Tuning a minibinder against a bacterial peptidase

The starting design is a 76-residue minibinder that lays its second and third helices, along with a short tail loop, against a peptidase from Pseudomonadota. Nothing here is measured: all structures and outcomes are computed predictions.

Target sequence: MHKNPSPQHVISETRAWVDRAVIGLNLCPFAKAAQAKASIRYVVCEANDPPALLATLCDELTLLASADPAELETTLLIHPNALTDFTEFNDFLNEADAALEQLGLEGTIQLASFHPQFQFVGTAPDDVSNATNRSPHPCLHLLREDSVTRAVEAFPEPEVIFEANIRTLEALGPAGWASLQAACRRDADGAASDHCSGAVPRQVSAR

Starting design: NENDEEAEEKLEELEDMIEELKEQLGKSPRKAIRLYVEIWLKISEYRKRYPRFRKRFFRLGRELRRLMRLKFPWII

Backbone model:
């Protein structure tokens, strides 16, 4: 049963989404290299309350700030049980930005957001163009300012990327997007099954 | 001093550009995104050049990110 997915399942589903959507649909030019170098940290916060999420966020910000960029370029902090409502998630970003300032990390690290219900201003909730930011679970993306600068310098016409992403998602359509999401879930289910399949004497938990 | 006067002029320039960006969001997403990148690069440069004004440039950068994060896909 998948009523409460394990942290490993959450990570697998999110990694599949990065592979199939972000990289596979070419939504972010830098994602492929970072994924290939294994320099993306996937971490799950299982807490259901925003103060606990904020504490975890501060720890992850501190970790990223002190880490060697060659080994840890960016962090995806996945919080499947907290801020599942998009409006509450957006409101929380004010607190997250305040934490960045308190830690003295403004100008060094910035936050981006992904959410299953992500909605750009001026769109209907079911507008397929919202899919660029619709991760399987709510997620705070901790980005180095230097990484963003390099991406912007490497791709001097970001509006071309924006328009290409919209065309790609429009061509995919709602049914294609739903199929992609289902594929990400199947990848995560398959990974969980693989962890359990090595036990001939019915050792189903991979613990 | 002369560096402080320069920094104030740059802050005013950026504030004007952000107001133009807000206007373009309702008219031309292409122009808005191009202007966003220009503003972001200037903020990044000026924050380093004028360290006494770092928090003021950071505040403009925060406003910029919020404006674009809610309006266009793939913009941080």

On binder helix 2, Ile33 rests against target Pro158, Glu159 and Phe162, while Trp40 covers target Val148 and Thr149. Helix 3 pairs arginines with target Asp97 and Glu101, and its Leu70 forms a backbone hydrogen bond with target Val121. In the tail, Trp74 lies against target Leu27, Pro29 and Ile161. Each candidate is made from the best design so far, the incumbent, and compared with it.

1. Q: Binder Phe72, at the end of helix 3, leans on target Phe162. What happens to binding with F72A?

A: Predicted binding stays put, and the incumbent remains. Ala72 loses Phe162 and only grazes target Phe120, suggesting that the aromatic pairing is dispensable.

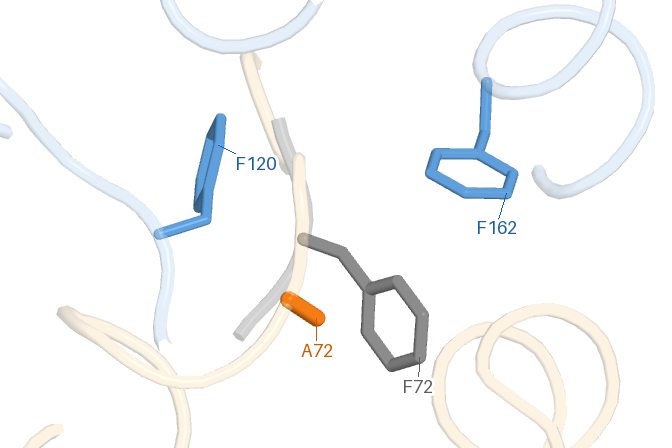
F72A near target Phe120 and Phe162, with the old side chain gray, the new one orange and target residues blue. The close-ups each come from a single predicted structure, whose polar contacts are dashed; the text follows the consensus of the predictions, so the two can differ.

2. Q: Binder Pro73 begins the tail and touches target Phe120. Does the P73I candidate bind less well than the incumbent?

A: No, it is predicted to bind about as well, and is not kept. Ile73 reaches target Phe118 as well as Phe120, but the extra hydrophobic contact brings no evident benefit.

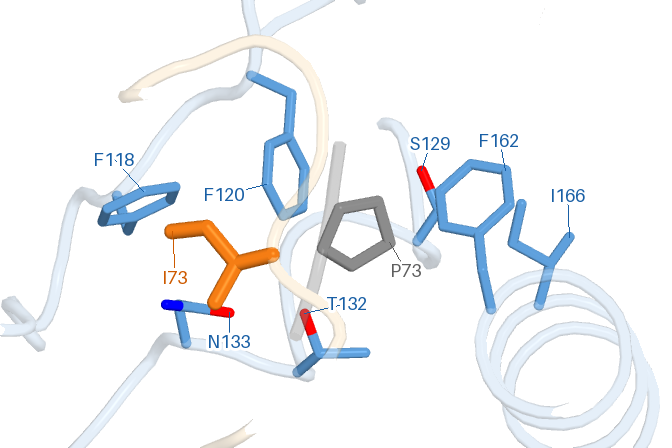
P73I among target Phe118, Phe120, Asn133 and Phe162.

3. Q: Does F72L, replacing the binder ring that meets target Phe162, enhance binding?

A: No, modelled binding is essentially unaltered, so Phe72 stays. Like alanine, leucine gives up Phe162 and merely brushes target Phe120, again implying that the contact contributes little.

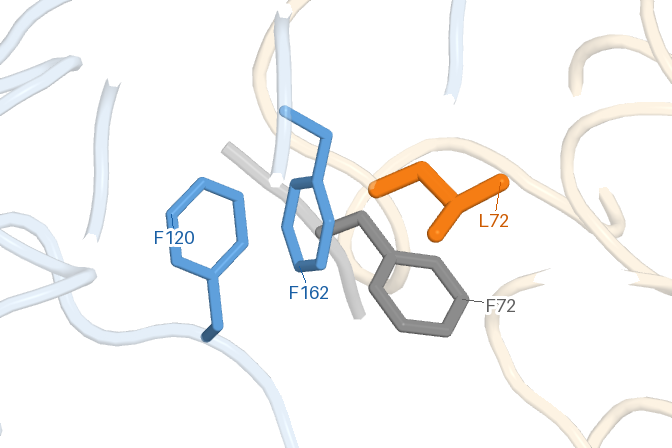
F72L beside target Phe120 and Phe162.

4. Q: Binder Phe58, on helix 3, lies against target Glu106. Does F58Y make a stronger binder or a weaker one?

A: Neither, by prediction, and the incumbent stands. Tyr58 holds Glu106 and adds target Gly107, but its hydroxyl finds no hydrogen bond with the target, which may explain the tie.

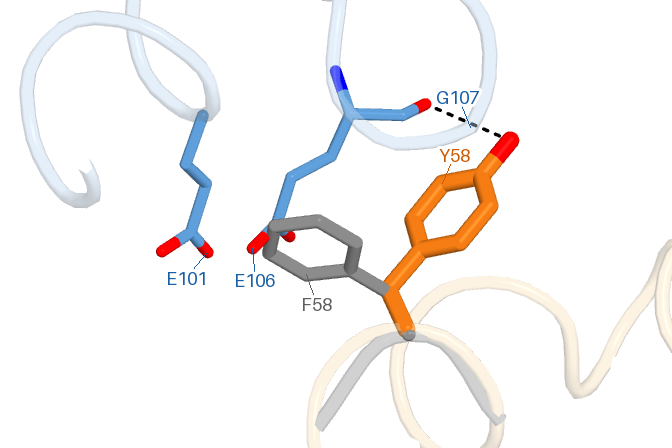
F58Y with target Glu101, Glu106 and Gly107.

5. Q: Binder Arg62, on helix 3, forms a salt bridge with target Glu101. What happens if we introduce R62H?

A: Computed binding holds steady, and the mutation is set aside. His62 rests against target Asp97 without the salt bridge, so that charge pair appears replaceable.

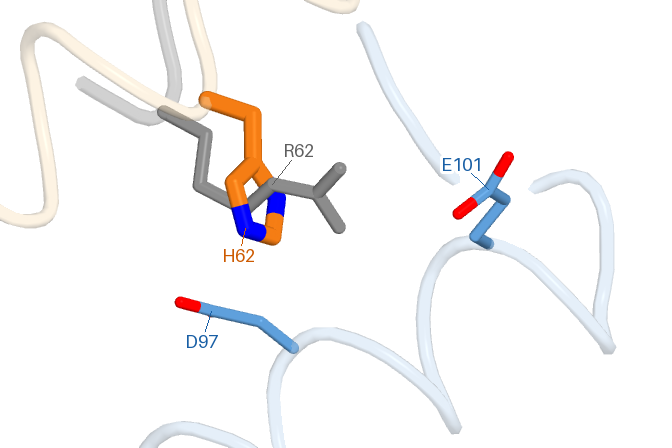
R62H near target Asp97 and Glu101.

6. Q: F72M puts a flexible side chain where the binder's ring touches target Phe162. Does this candidate bind less well?

A: No, it is expected to bind about equally, and Phe72 stays. Methionine preserves the Phe162 contact, yet fares like alanine and leucine, which lose it. The position seems tolerant.

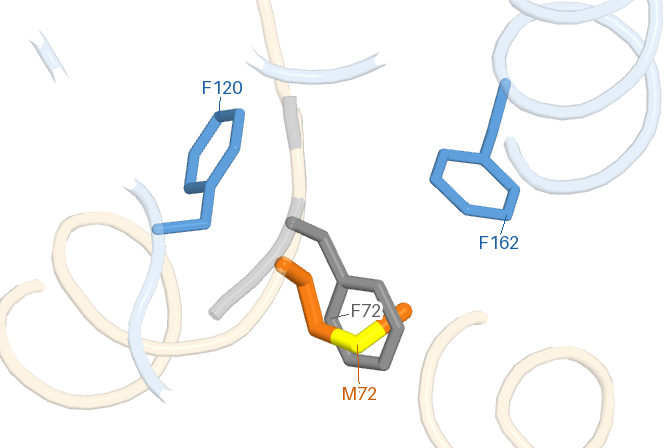
F72M alongside target Phe120 and Phe162.

7. Q: Does P73G, removing the binder's proline ring from against target Phe120, enhance binding?

A: Yes, it enhances predicted binding and becomes the incumbent. Gly73 only skims target Phe120 and Asn133, so its contacts do not explain the gain. Since isoleucine made no difference, glycine's unusual backbone freedom may be what helps the tail settle.

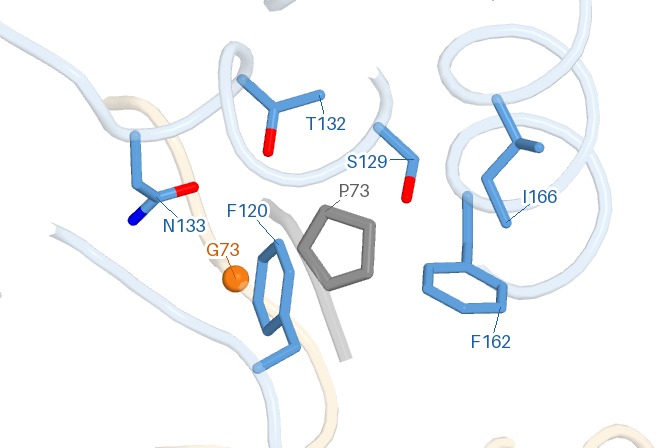
P73G among target Phe120, Ser129, Thr132 and Asn133.

8. Q: In this incumbent, binder Arg65 on helix 3 forms a salt bridge with target Asp97. Is the R65Y candidate a stronger binder or a weaker one?

A: A weaker one, as modelled, so Arg65 stays. Tyr65 contacts target Gln110 and Leu111 and hydrogen-bonds to the Leu111 backbone, while binder Trp40 shifts its packing from target Thr149 to Gln110. The lost charge pair or this rearrangement may outweigh the new contacts.

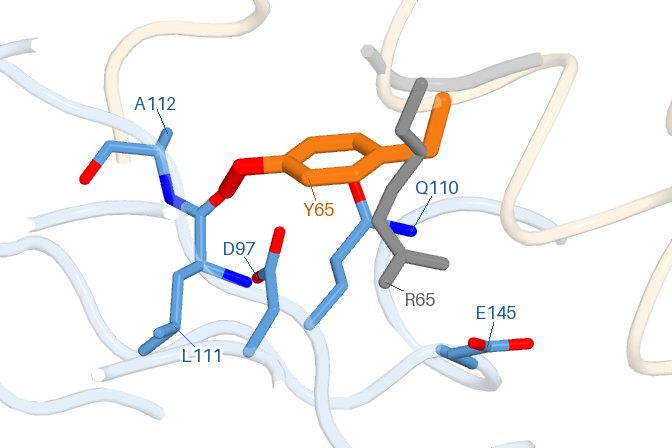
R65Y with target Asp97, Gln110 and Leu111.

9. Q: Binder Gly73 lightly touches target Phe120 and Asn133. What happens to binding with G73S?

A: Predicted binding decreases, and glycine is retained. Ser73 meets target Phe114 and hydrogen-bonds to Asn133, and binder Trp40 again trades packing against target Thr149 for Gln110. Even a small side chain may restrict the tail at a cost that a hydrogen bond cannot repay.

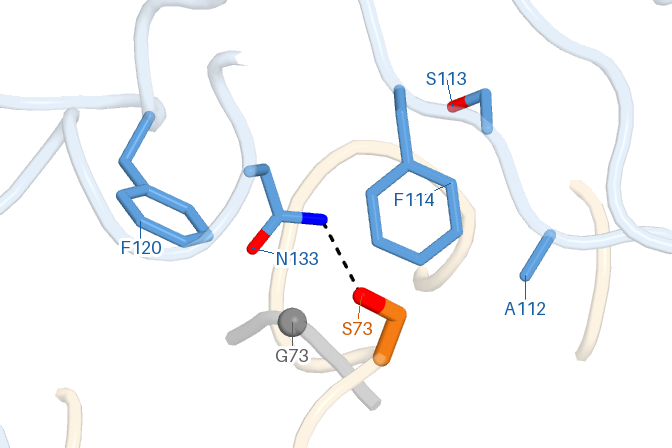
G73S near target Phe114, Phe120 and Asn133.

10. Q: Binder Ile33, on helix 2, nestles against target Pro158, Glu159 and Phe162. Does the I33K candidate bind less well?

A: Yes, far less well in the prediction, and it is discarded. Lys33 keeps only Phe162. Binder Phe72 loses its own contact with that ring, and binder Arg62 loses a salt bridge to target Glu106. A charge in this largely nonpolar patch probably unsettles the wider interface.

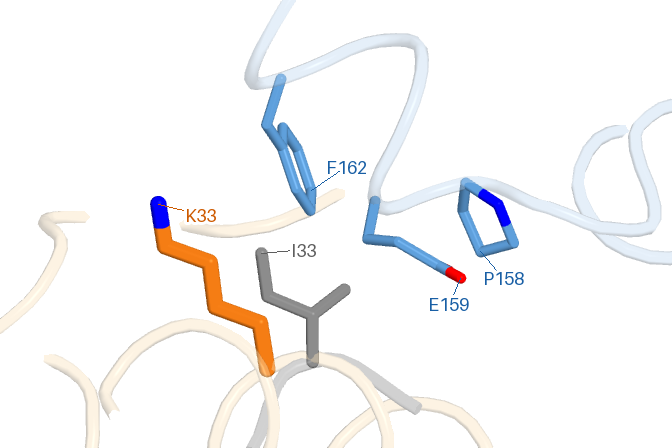
I33K against target Pro158, Glu159 and Phe162.

11. Q: In the incumbent's tail, Trp74 now makes only glancing contact with target Ala112 and Phe114. Does W74N enhance binding?

A: Yes, computed binding improves, and this candidate, still carrying Gly73, becomes the incumbent. Asn74 sits against target Ala112, hydrogen-bonds to the backbone of target Ser113, and bonds to target Asn133 through both side chain and backbone. Binder Trp40 also gains a hydrogen bond to target Gln110. A compact amide probably suits these polar groups better than a bulky ring.

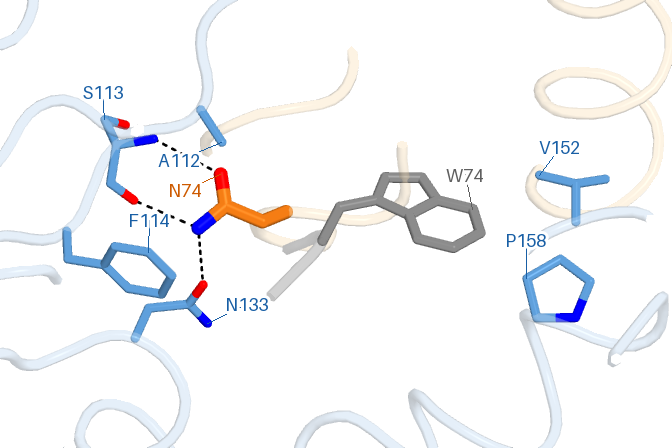
W74N with target Ala112, Ser113, Phe114 and Asn133.

12. Q: Binder Arg62 now touches target Asp97 and pairs with target Glu101. Does R62K give a stronger binder or a weaker one?

A: Neither; predicted binding is equivalent, and arginine stays. Lys62 retains Asp97 but drops the salt bridge. As with histidine, the pairing with Glu101 looks optional.

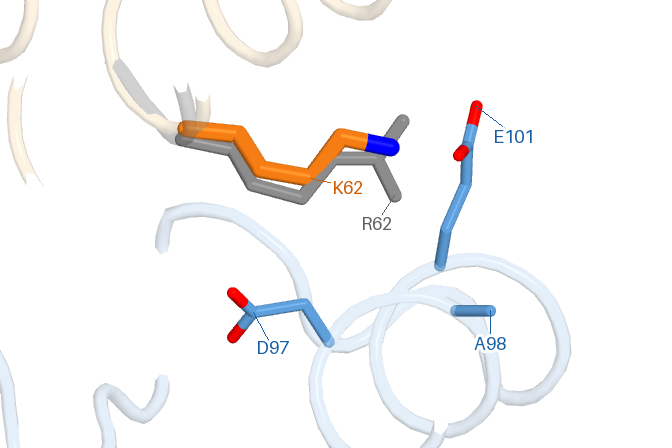
R62K beside target Asp97, Ala98 and Glu101.

13. Q: Binder Phe58 currently lies against target Glu101 and Glu106. What happens if we introduce F58L?

A: Modelled binding stays about level, leaving the incumbent in place. Leu58 touches only Glu106. Binder Arg62 and Arg66 gain salt bridges to target Glu106 and Asp97, respectively, while binder Arg54 loses Glu106 and Trp40 loses its packing against target Gln110. These changes may cancel out.

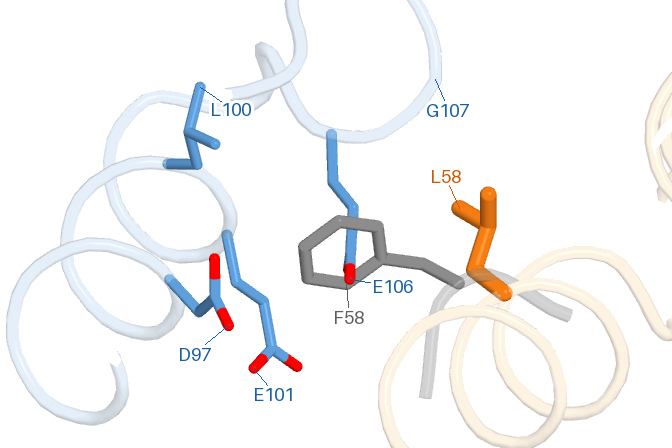
F58L among target Asp97, Glu101, Glu106 and Gly107.

14. Q: Binder Lys48, on helix 2, forms a salt bridge with target Asp146. Does the K48R candidate bind less well?

A: No, it is predicted to bind about as well, and is not adopted. Arg48 makes no lasting contact with the target, suggesting that the salt bridge is worth little.

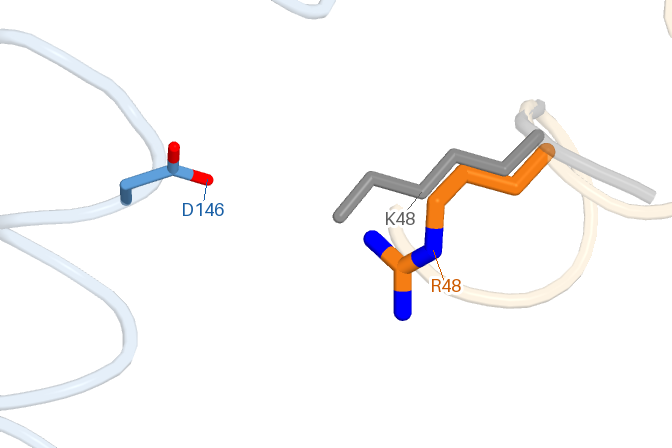
K48R near target Asp146.

15. Q: Binder Arg47, on helix 2, touches target Gly107 and forms a salt bridge with target Glu145. Does R47H enhance binding?

A: Yes, predicted binding improves, and the mutation is kept. His47 gives up the salt bridge and just grazes Gly107, so its own contacts do not explain the gain. Binder Phe58 shifts from target Glu101 to Gly107, and binder Arg62 replaces Arg54 as the partner of target Glu106. The shorter side chain may let these residues sit more comfortably.

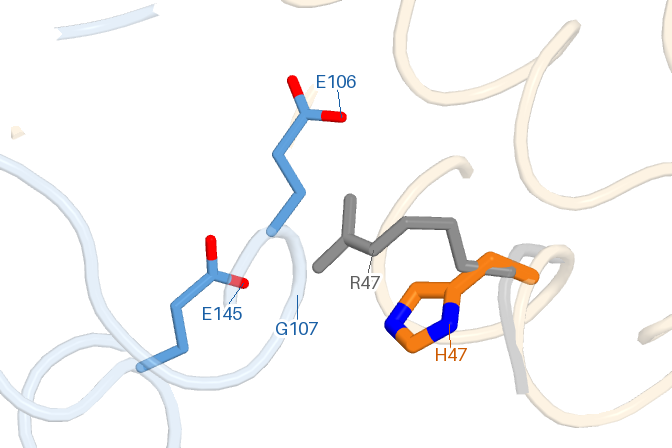
R47H with target Glu106, Gly107 and Glu145.

The best design overall is R47H+P73G+W74N, which is predicted to bind far better than the starting design, with a confidently modelled interface.

Final design: NENDEEAEEKLEELEDMIEELKEQLGKSPRKAIRLYVEIWLKISEYHKRYPRFRKRFFRLGRELRRLMRLKFGNII

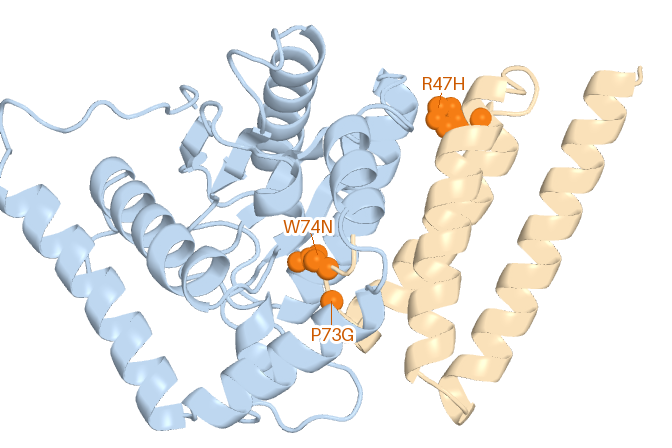
The final complex, with the target pale blue, the binder pale orange and the side chains changed by R47H+P73G+W74N as orange spheres.

What does this target want from a binder? The predictions favor a hydrophobic face on helix 2, with Ile33 against target Pro158 and Phe162. Binder Val37, Trp40 and Leu41 extend that face over target Val148 and Val152, and Leu70 holds helix 3 against target Phe86 and Val121, although no candidate tests these positions. In the tail, the predictions favor glycine at 73 and a small amide at 74 that can hydrogen-bond to target Ser113 and Asn133. At binder position 47, they prefer histidine to arginine.

Binder positions 48, 58, 62 and 72 tolerate the replacements tried, and several salt bridges appear expendable. The changes to avoid, by these predictions, are serine in place of Gly73, tyrosine in place of Arg65 and, above all, a charged lysine in place of Ile33.